Student: What surface does this 82-residue minibinder cover on its target, an EthD domain-containing protein from the Terrabacteria group?

The target sequence is: MGKISLIPPLNPCKEGFHMLTILVTTKKKNVADGNKLWDKHRAYMEASHKEFLITYSLSQGQELKNPFDPNSAPTGNTMFVLNECYKTSSDILKHWNKTAAEWSDFNALIAWMQRPDTKVVTLHDGLIRNSLFQESHVSIC

The starting binder is: NPYEEKIKELKEIIEETIKNLEKYKALMSKRPEGMTEEQHKKVKPATTLIFLYPLKKAIIMAKEYGVDVKEYEKIYEKLKNN

Co-folded model of the target and the binder:
């Protein structure tokens, strides 16, 4: 007889899926405005992308002076990392089409990204080459 | 063509982007509260490129499937340069 075991949820962002990643680095003075804009972005995405957005996360932390030393001093910059997982490259294109045409705060978010103290790096379409937790064994007795 | 469903999807993305041009222009013409006119003019090239990204990328992908995209490419270049 199998035991019923509690297994962590599977990661729905599977190998072969596609990731939009946006990394924003900015000064402390810009963080509060960024937080408000990213909160509105999350609300828009939840309302408008439910049928095709697989996962969404925004993380925030301090930039460090030595990228190879996690004990190195902060630079004074804050990093924002947005990750949006989609099943296909076409879904990423649908995302941009919807967001640019429909989201009323879109130009405000882009303007925030273009502030003088701000650097943006975008992985527009990242093929998910590796993803853990793709298989689960659930015994139901 | 064995990729007909994919080609149809890509053409729909292209056509939806073109259809939404006036909605995009209307949204961009509205300056957000607290943004200066100089800042607003500066953001417009970036948001234009982002708005047109689905069009450009879908054209590239469709061409890879053998679609004749010459007219779509002309439309993209016209829109990009506005």
């Amino acid at each position: 007889m199998g035991k019923i075991s509690l297994i962590p949820p599977l990661n729905p962002c599977k190998e072969g899926f596609h990731m939009l990643t946006i990394l924003v680095t900015t000064k402390k003075k810009n963080v509060a405005d960024g937080n408000k804009l990213w909160d509105k972005h999350r609300a828009y995405m939840e309302a408008s992308h439910k049928e095709f957005l697989i996962t969404y996360s925004l993380s925030q932390g301090q930039e460090l002076k030595n990228p190879f030393d996690p004990n190195s001093a902060p630079t004074g910059n804050t990093m924002f990392v947005l990750n949006e997982c989609y099943k296909t490259s076409s879904d990423i294109l649908k995302h941009w089409n919807k967001t640019a045409a429909e989201w009323s705060d879109f130009n405000a978010l882009i303007a925030w990204m273009q502030r003088p103290d701000t650097k943006v790096v975008t992985l527009h379409d990242g093929l998910i080459r590796n993803s853990l937790f793709q298989e689960s064994h659930v015994s139901i007795c | 063509n064995p990729y007909e469903e994919k080609i149809k999807e890509l053409k729909e993305i292209i056509e939806e982007t073109i259809k939404n041009l006036e909605k995009y222009k209307a949204l961009m013409s509205k300056r957000p509260e607290g943004m200066t006119e100089e800042q607003h003019k500066k953001v417009k090239p970036a948001t234009t490129l982002i708005f047109l990204y689905p069009l450009k990328k879908a054209i590239i992908m469709a061409k890879e499937y053998g679609v004749d995209v010459k007219e779509y490419e002309k439309i993209y270049e016209k829109l990009k340069n506005n």

Tutor: It covers a mostly helical surface, where the target's hydrophobic Leu93, Trp96, Phe106 and Ile110 lie among polar residues such as Ser90, Lys94, Asn97 and Asn107. The binder meets it with its first and second helices. All structures and outcomes here are computed predictions, so experiments might show something different. Each design is compared with the template, meaning the best binder so far.

Student: After Thr47Lys, does the binder hold the target more or less avidly?

Tutor: Less avidly, the prediction suggests. Thr47, on the second helix, rests against the target's Phe106, Asn107 and Ile110, and lysine keeps only Ile110. A long, charged side chain probably suits this largely hydrophobic spot poorly.

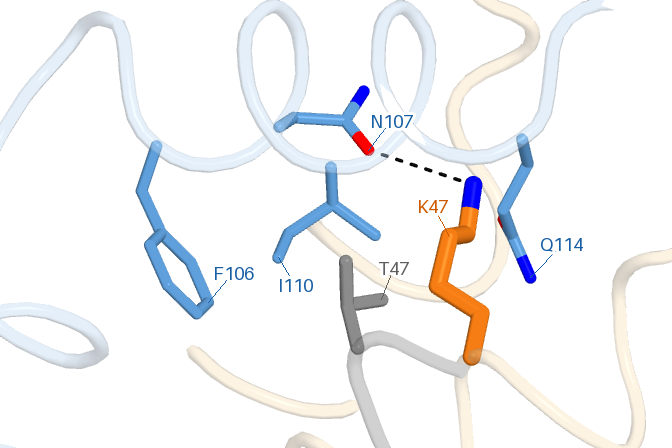
Thr47Lys, with the old side chain in gray, the new one in orange, and target residues Phe106, Asn107, Ile110 and Gln114 in blue. Throughout, dashed lines are the polar contacts of just the one model drawn; the text follows the consensus of the predictions, so the two can differ.

Student: Does Asn20Leu compromise recognition of the target?

Tutor: Yes, predicted recognition suffers badly. Asn20, on the first helix, hydrogen-bonds to the target's Asn97 and touches Ala101. The mutant cannot be placed reliably on the target, so its contacts are unknown, but leucine's side chain cannot make that bond, which may explain the loss.

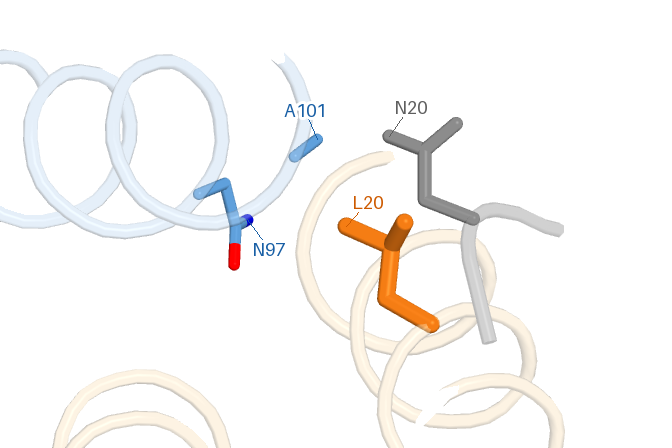
Asn20Leu beside target residues Asn97 and Ala101.

Student: Would Ala46Arg count as an affinity-maturing mutation?

Tutor: No, it sharply erodes predicted affinity. Ala46, on the second helix, only grazes the target's Ile110 and Gln114, and with arginine no dependable complex emerges. There may be too little room for a large, charged residue.

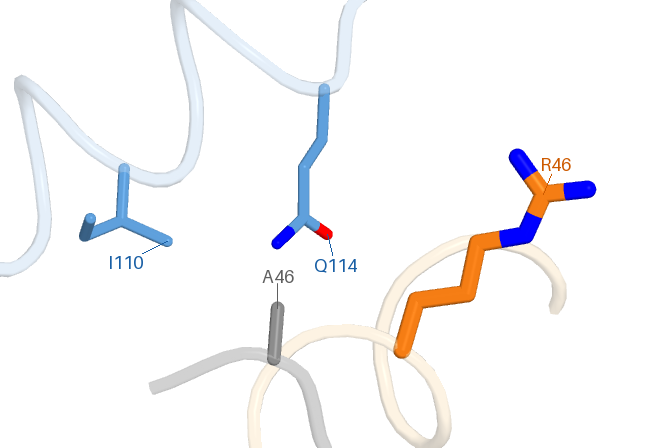
Ala46Arg near target residues Ile110 and Gln114.

Student: Would you estimate that Lys6His improves, impairs or maintains binding?

Tutor: It is predicted to improve binding greatly, and this design becomes the template. Lys6, on the first helix, hydrogen-bonds to the target's Ser90, which histidine merely brushes. Elsewhere, the backbone of binder Lys42 gains a hydrogen bond to target Gln114 and binder Phe51 meets target Ala101, while some other packing is lost. These contacts do not clearly explain so large a gain.

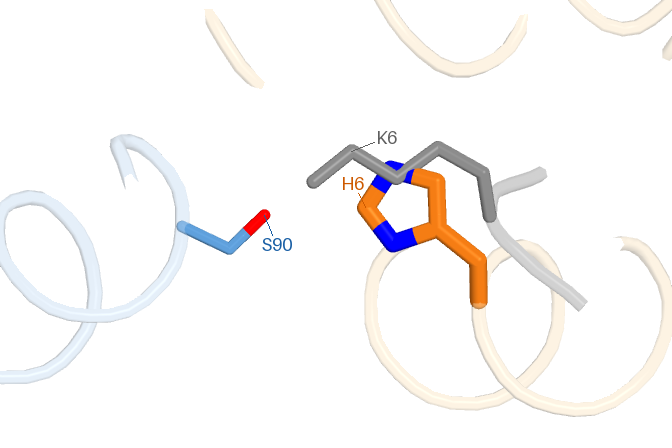
Lys6His next to target residue Ser90.

Student: Is the Tyr24Asn design a stronger binder than the template?

Tutor: No, they are predicted to be about equivalent, so Tyr24 stays. This first-helix tyrosine hydrogen-bonds to the target's Asn107, whereas the shorter asparagine makes no lasting contact. That bond appears dispensable.

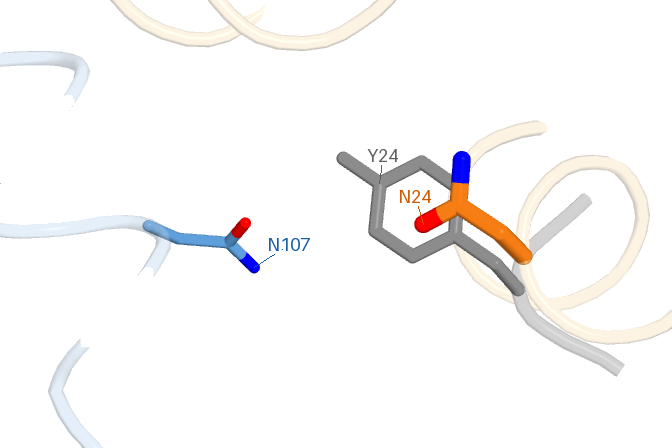
Tyr24Asn with target residue Asn107.

Student: Is Val43Asn likely to make the binder stickier?

Tutor: No, it is expected to be far less sticky. Val43, on the second helix, nestles against the target's Asn107, Ile110 and Ala111. Asparagine adds hydrogen bonds to Asn107, Gln114 and the backbone of Ala111, but binder Lys42 loses its backbone bond to target Gln114. The new bonds may not repay the cost of stripping water from a polar group.

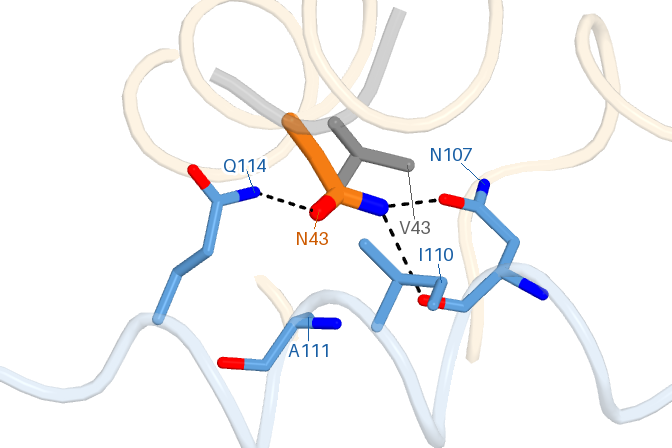
Val43Asn among target residues Asn107, Ile110, Ala111 and Gln114.

Student: With Ile13Trp, does the binder bind more or less avidly?

Tutor: Much less avidly, by the prediction. Ile13, on the first helix, lies against the target's Ser90 and Lys94. The tryptophan design has no trustworthy bound arrangement, perhaps because the bulky ring cannot fit between the two proteins.

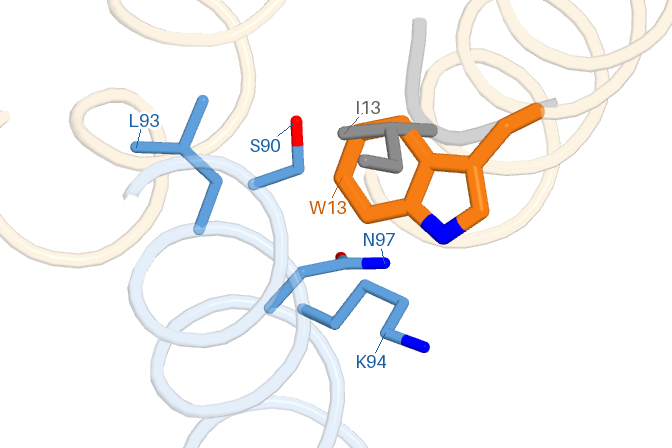
Ile13Trp laid onto the template's pose, with target residues Ser90, Leu93, Lys94 and Asn97.

Student: Does Thr47Val compromise recognition?

Tutor: No, predicted recognition improves, and Val47 joins His6 in the template. Threonine here touches only the target's Phe106, while valine reaches both Phe106 and Ile110. Swapping a hydroxyl for a methyl preserves the branched shape and probably matches those hydrophobic neighbours better.

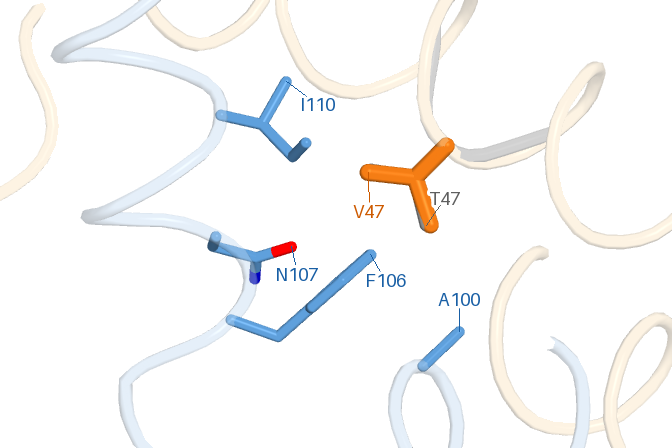
Thr47Val with target residues Ala100, Phe106, Asn107 and Ile110.

Student: Would Val47Leu mature the affinity?

Tutor: No, computed affinity falls steeply. Leucine keeps the target's Phe106 and Ile110 and adds Asn107. Although some contacts form elsewhere, the hydrogen bonds from binder Asn20 to target Asn97 and from binder Tyr24 to target Asn107 disappear. The longer side chain may shift how the binder sits.

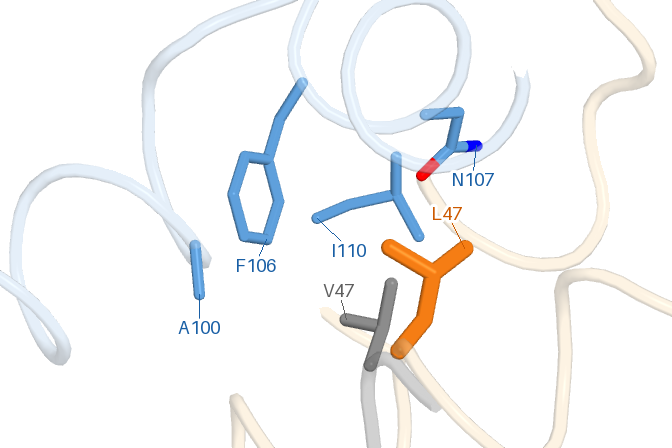
Val47Leu beside target residues Ala100, Phe106, Asn107 and Ile110.

Student: What is your estimate for Pro54Val: improved, impaired or maintained binding?

Tutor: Maintained, the prediction suggests, and the template keeps proline. At this second-helix position, both residues lean on the target's Leu93 and Trp96. Binder Met61 picks up target Ser89 and Ser90, while binder Ile50 loses target Ile110. Valine seems compact enough to stand in.

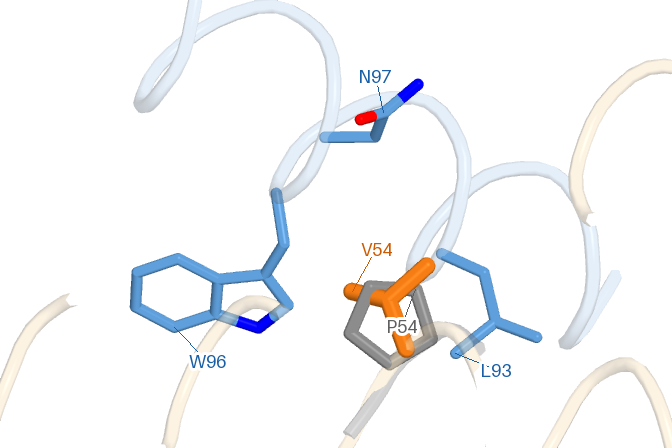
Pro54Val near target residues Leu93, Trp96 and Asn97.

Student: Does the Gly34Asn design bind more strongly than the template?

Tutor: No, modelled binding is about equal, so it is not adopted. Neither residue at this loop position engages the target consistently. Binder Met35 loses its contact with target Asn107, apparently at little cost.

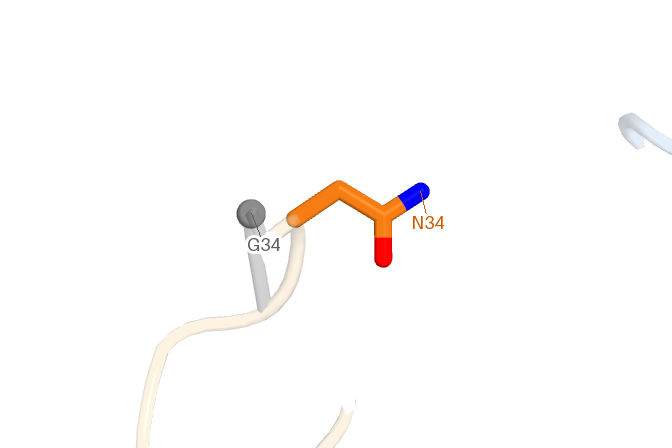
Gly34Asn, with no target residue close enough to be drawn.

Student: Is His6Gln likely to make the binder stickier?

Tutor: No, predicted binding is about unchanged, and His6 stays. Histidine only skims the target's Ser90, and glutamine has no persistent contact. Since both serve, the earlier gain probably owes more to removing lysine than to anything particular about histidine.

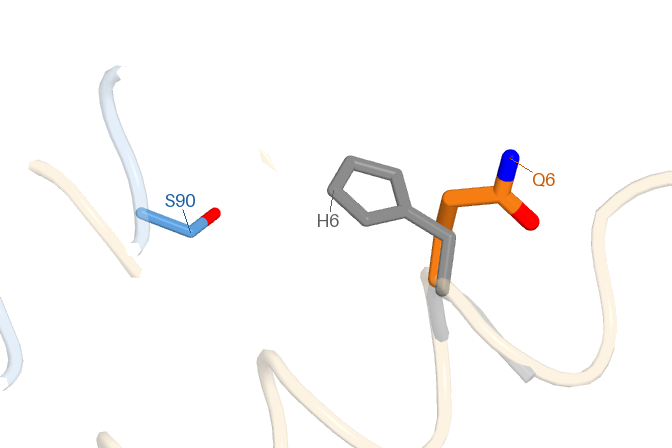
His6Gln next to target residue Ser90.

Student: After Val43Thr, is binding more or less avid?

Tutor: Far less avid, as modelled. Val43 fits against the target's Asn107, Ile110 and Ala111, and its backbone hydrogen-bonds to Gln114. Threonine yields no reliable complex despite being nearly the same shape. Together with Val43Asn, that suggests this position needs a nonpolar side chain.

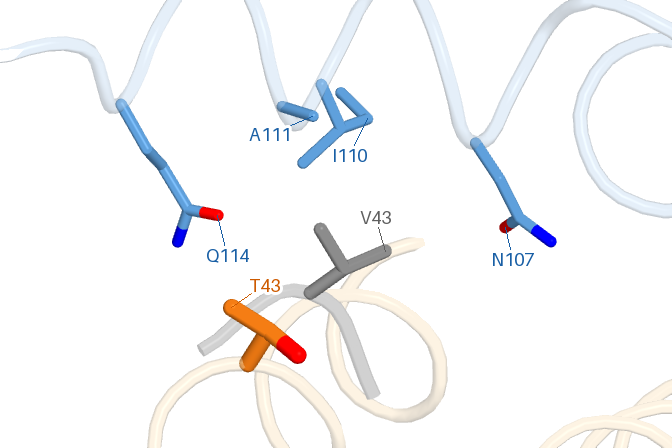
Val43Thr laid onto the template's pose, with target residues Asn107, Ile110, Ala111 and Gln114.

Student: Does Pro54Leu compromise recognition of the target?

Tutor: Yes, severely in the prediction. Leucine retains proline's contacts with the target's Leu93 and Trp96 and extends to Asn97. Binder Lys57 gains a salt bridge to target Asp125, but binder Thr17, Asn20 and Ile50 lose their packing against target Asn97, Ala101 and Phe106, respectively. The extra bulk may unsettle the middle of the interface.

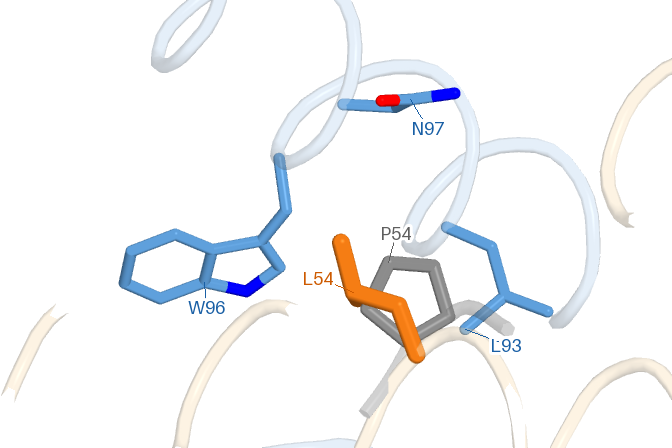
Pro54Leu with target residues Leu93, Trp96 and Asn97.

Student: Would Pro54Ile be considered affinity-maturing?

Tutor: No, it lowers predicted affinity, though less than leucine does. It too adds the target's Asn97 to Leu93 and Trp96, while binder Thr17 loses its hold on Asn97 and binder Ile50 parts from target Ile110. Valine is tolerated despite similar packing losses, so the likelier problem is a larger side chain crowding Asn97.

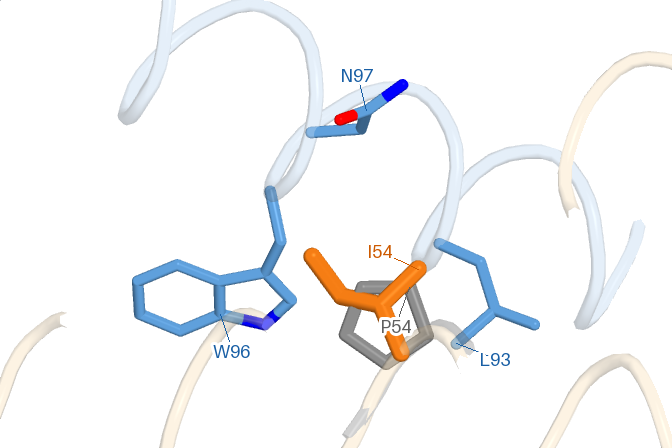
Pro54Ile beside target residues Leu93, Trp96 and Asn97.

Student: Do you expect Tyr53Ala to improve, impair or maintain binding?

Tutor: It is expected to impair binding greatly. Tyr53, on the second helix, spans the target's Leu93, Trp96 and His124, and alanine holds none of them. Binder Glu9 also loses its salt bridge to target Lys94. The broad aromatic ring seems to anchor this part of the interface.

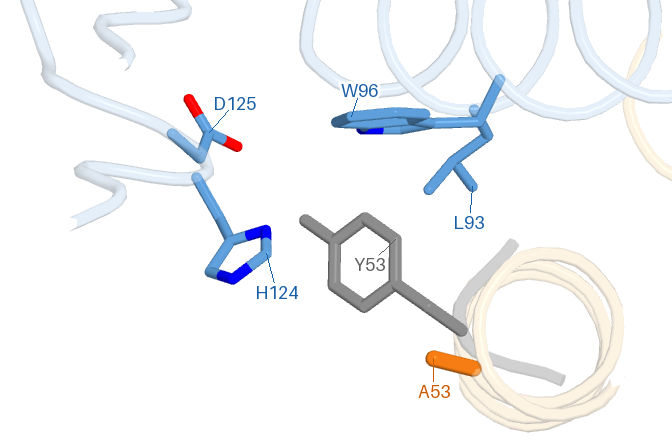
Tyr53Ala near target residues Leu93, Trp96, His124 and Asp125.

Student: Is the Val47Trp design a stronger binder than the template?

Tutor: No, it is predicted to be much weaker. Valine touches the target's Phe106 and Ile110, but tryptophan keeps only Ile110. Binder Tyr24 and Gln39 also lose contacts with target Asn107 and Ala111, respectively. As with leucine, hydrophobicity apparently cannot make up for excess size.

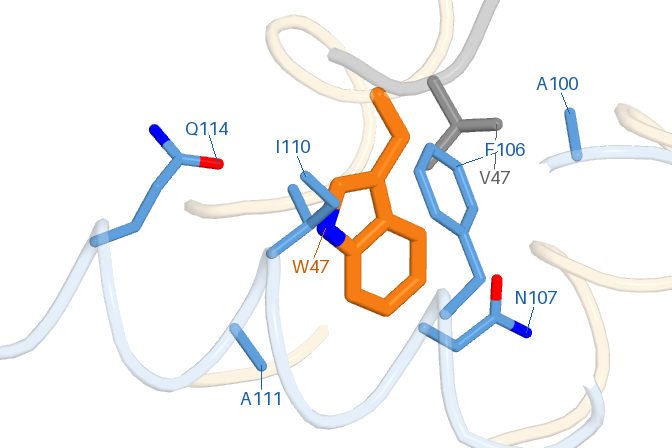
Val47Trp among target residues Ala100, Phe106, Asn107, Ile110, Ala111 and Gln114.

Student: Is Thr17Val likely to make the binder stickier toward the target?

Tutor: No, computed binding is about the same, so Thr17 stays. This first-helix threonine both touches and hydrogen-bonds to the target's Asn97. Valine keeps the contact without the bond, suggesting that the hydroxyl is not essential.

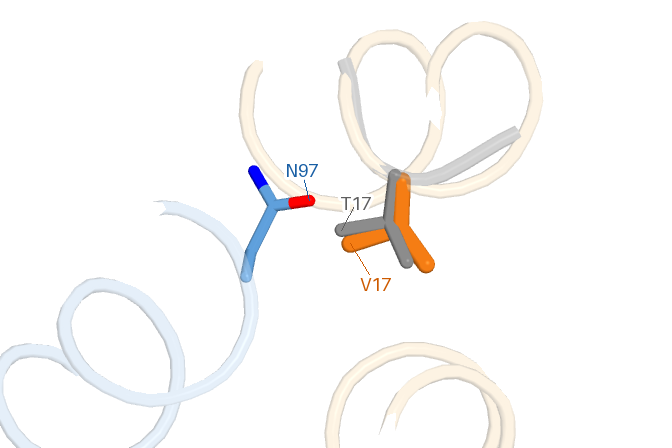
Thr17Val beside target residue Asn97.

Student: Which design is best overall?

Tutor: The one carrying Lys6His and Thr47Val. It is predicted to bind far better than the starting binder, and its interface is modelled with confidence.

Its sequence is: NPYEEHIKELKEIIEETIKNLEKYKALMSKRPEGMTEEQHKKVKPAVTLIFLYPLKKAIIMAKEYGVDVKEYEKIYEKLKNN

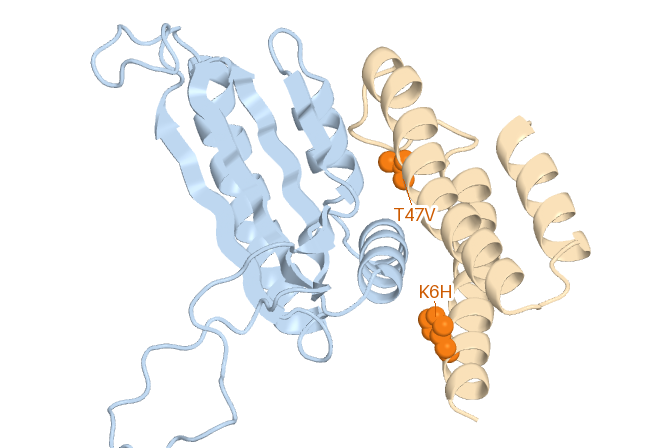
The whole final complex, with the target in pale blue, the binder in pale orange, and the side chains changed by Lys6His and Thr47Val as orange spheres.

Student: So what does this target want from a binder?

Tutor: The predictions favor a closely fitted, nonpolar face on the binder's second helix. Valine is preferred at binder positions 43 and 47, which together cover the target's Phe106, Ile110 and Ala111. Binder position 53 favors an aromatic ring over alanine against target Leu93, Trp96 and His124, and position 54 a compact proline or valine. Binder Ile50 and Phe51 fill out that face, though no mutation tests them.

On the binder's first helix, the predictions favor Asn20 as a hydrogen-bond partner for target Asn97, isoleucine at 13, and histidine or glutamine over lysine at 6. Binder positions 17, 24 and 34 tolerate the replacement tried at each.

In the binder, they argue against polar side chains at 43 and 47, against giving up Asn20 or Tyr53, and against bulky replacements at 13, 46, 47 and 54. Matching size and polarity to each site appears to matter more than adding contacts.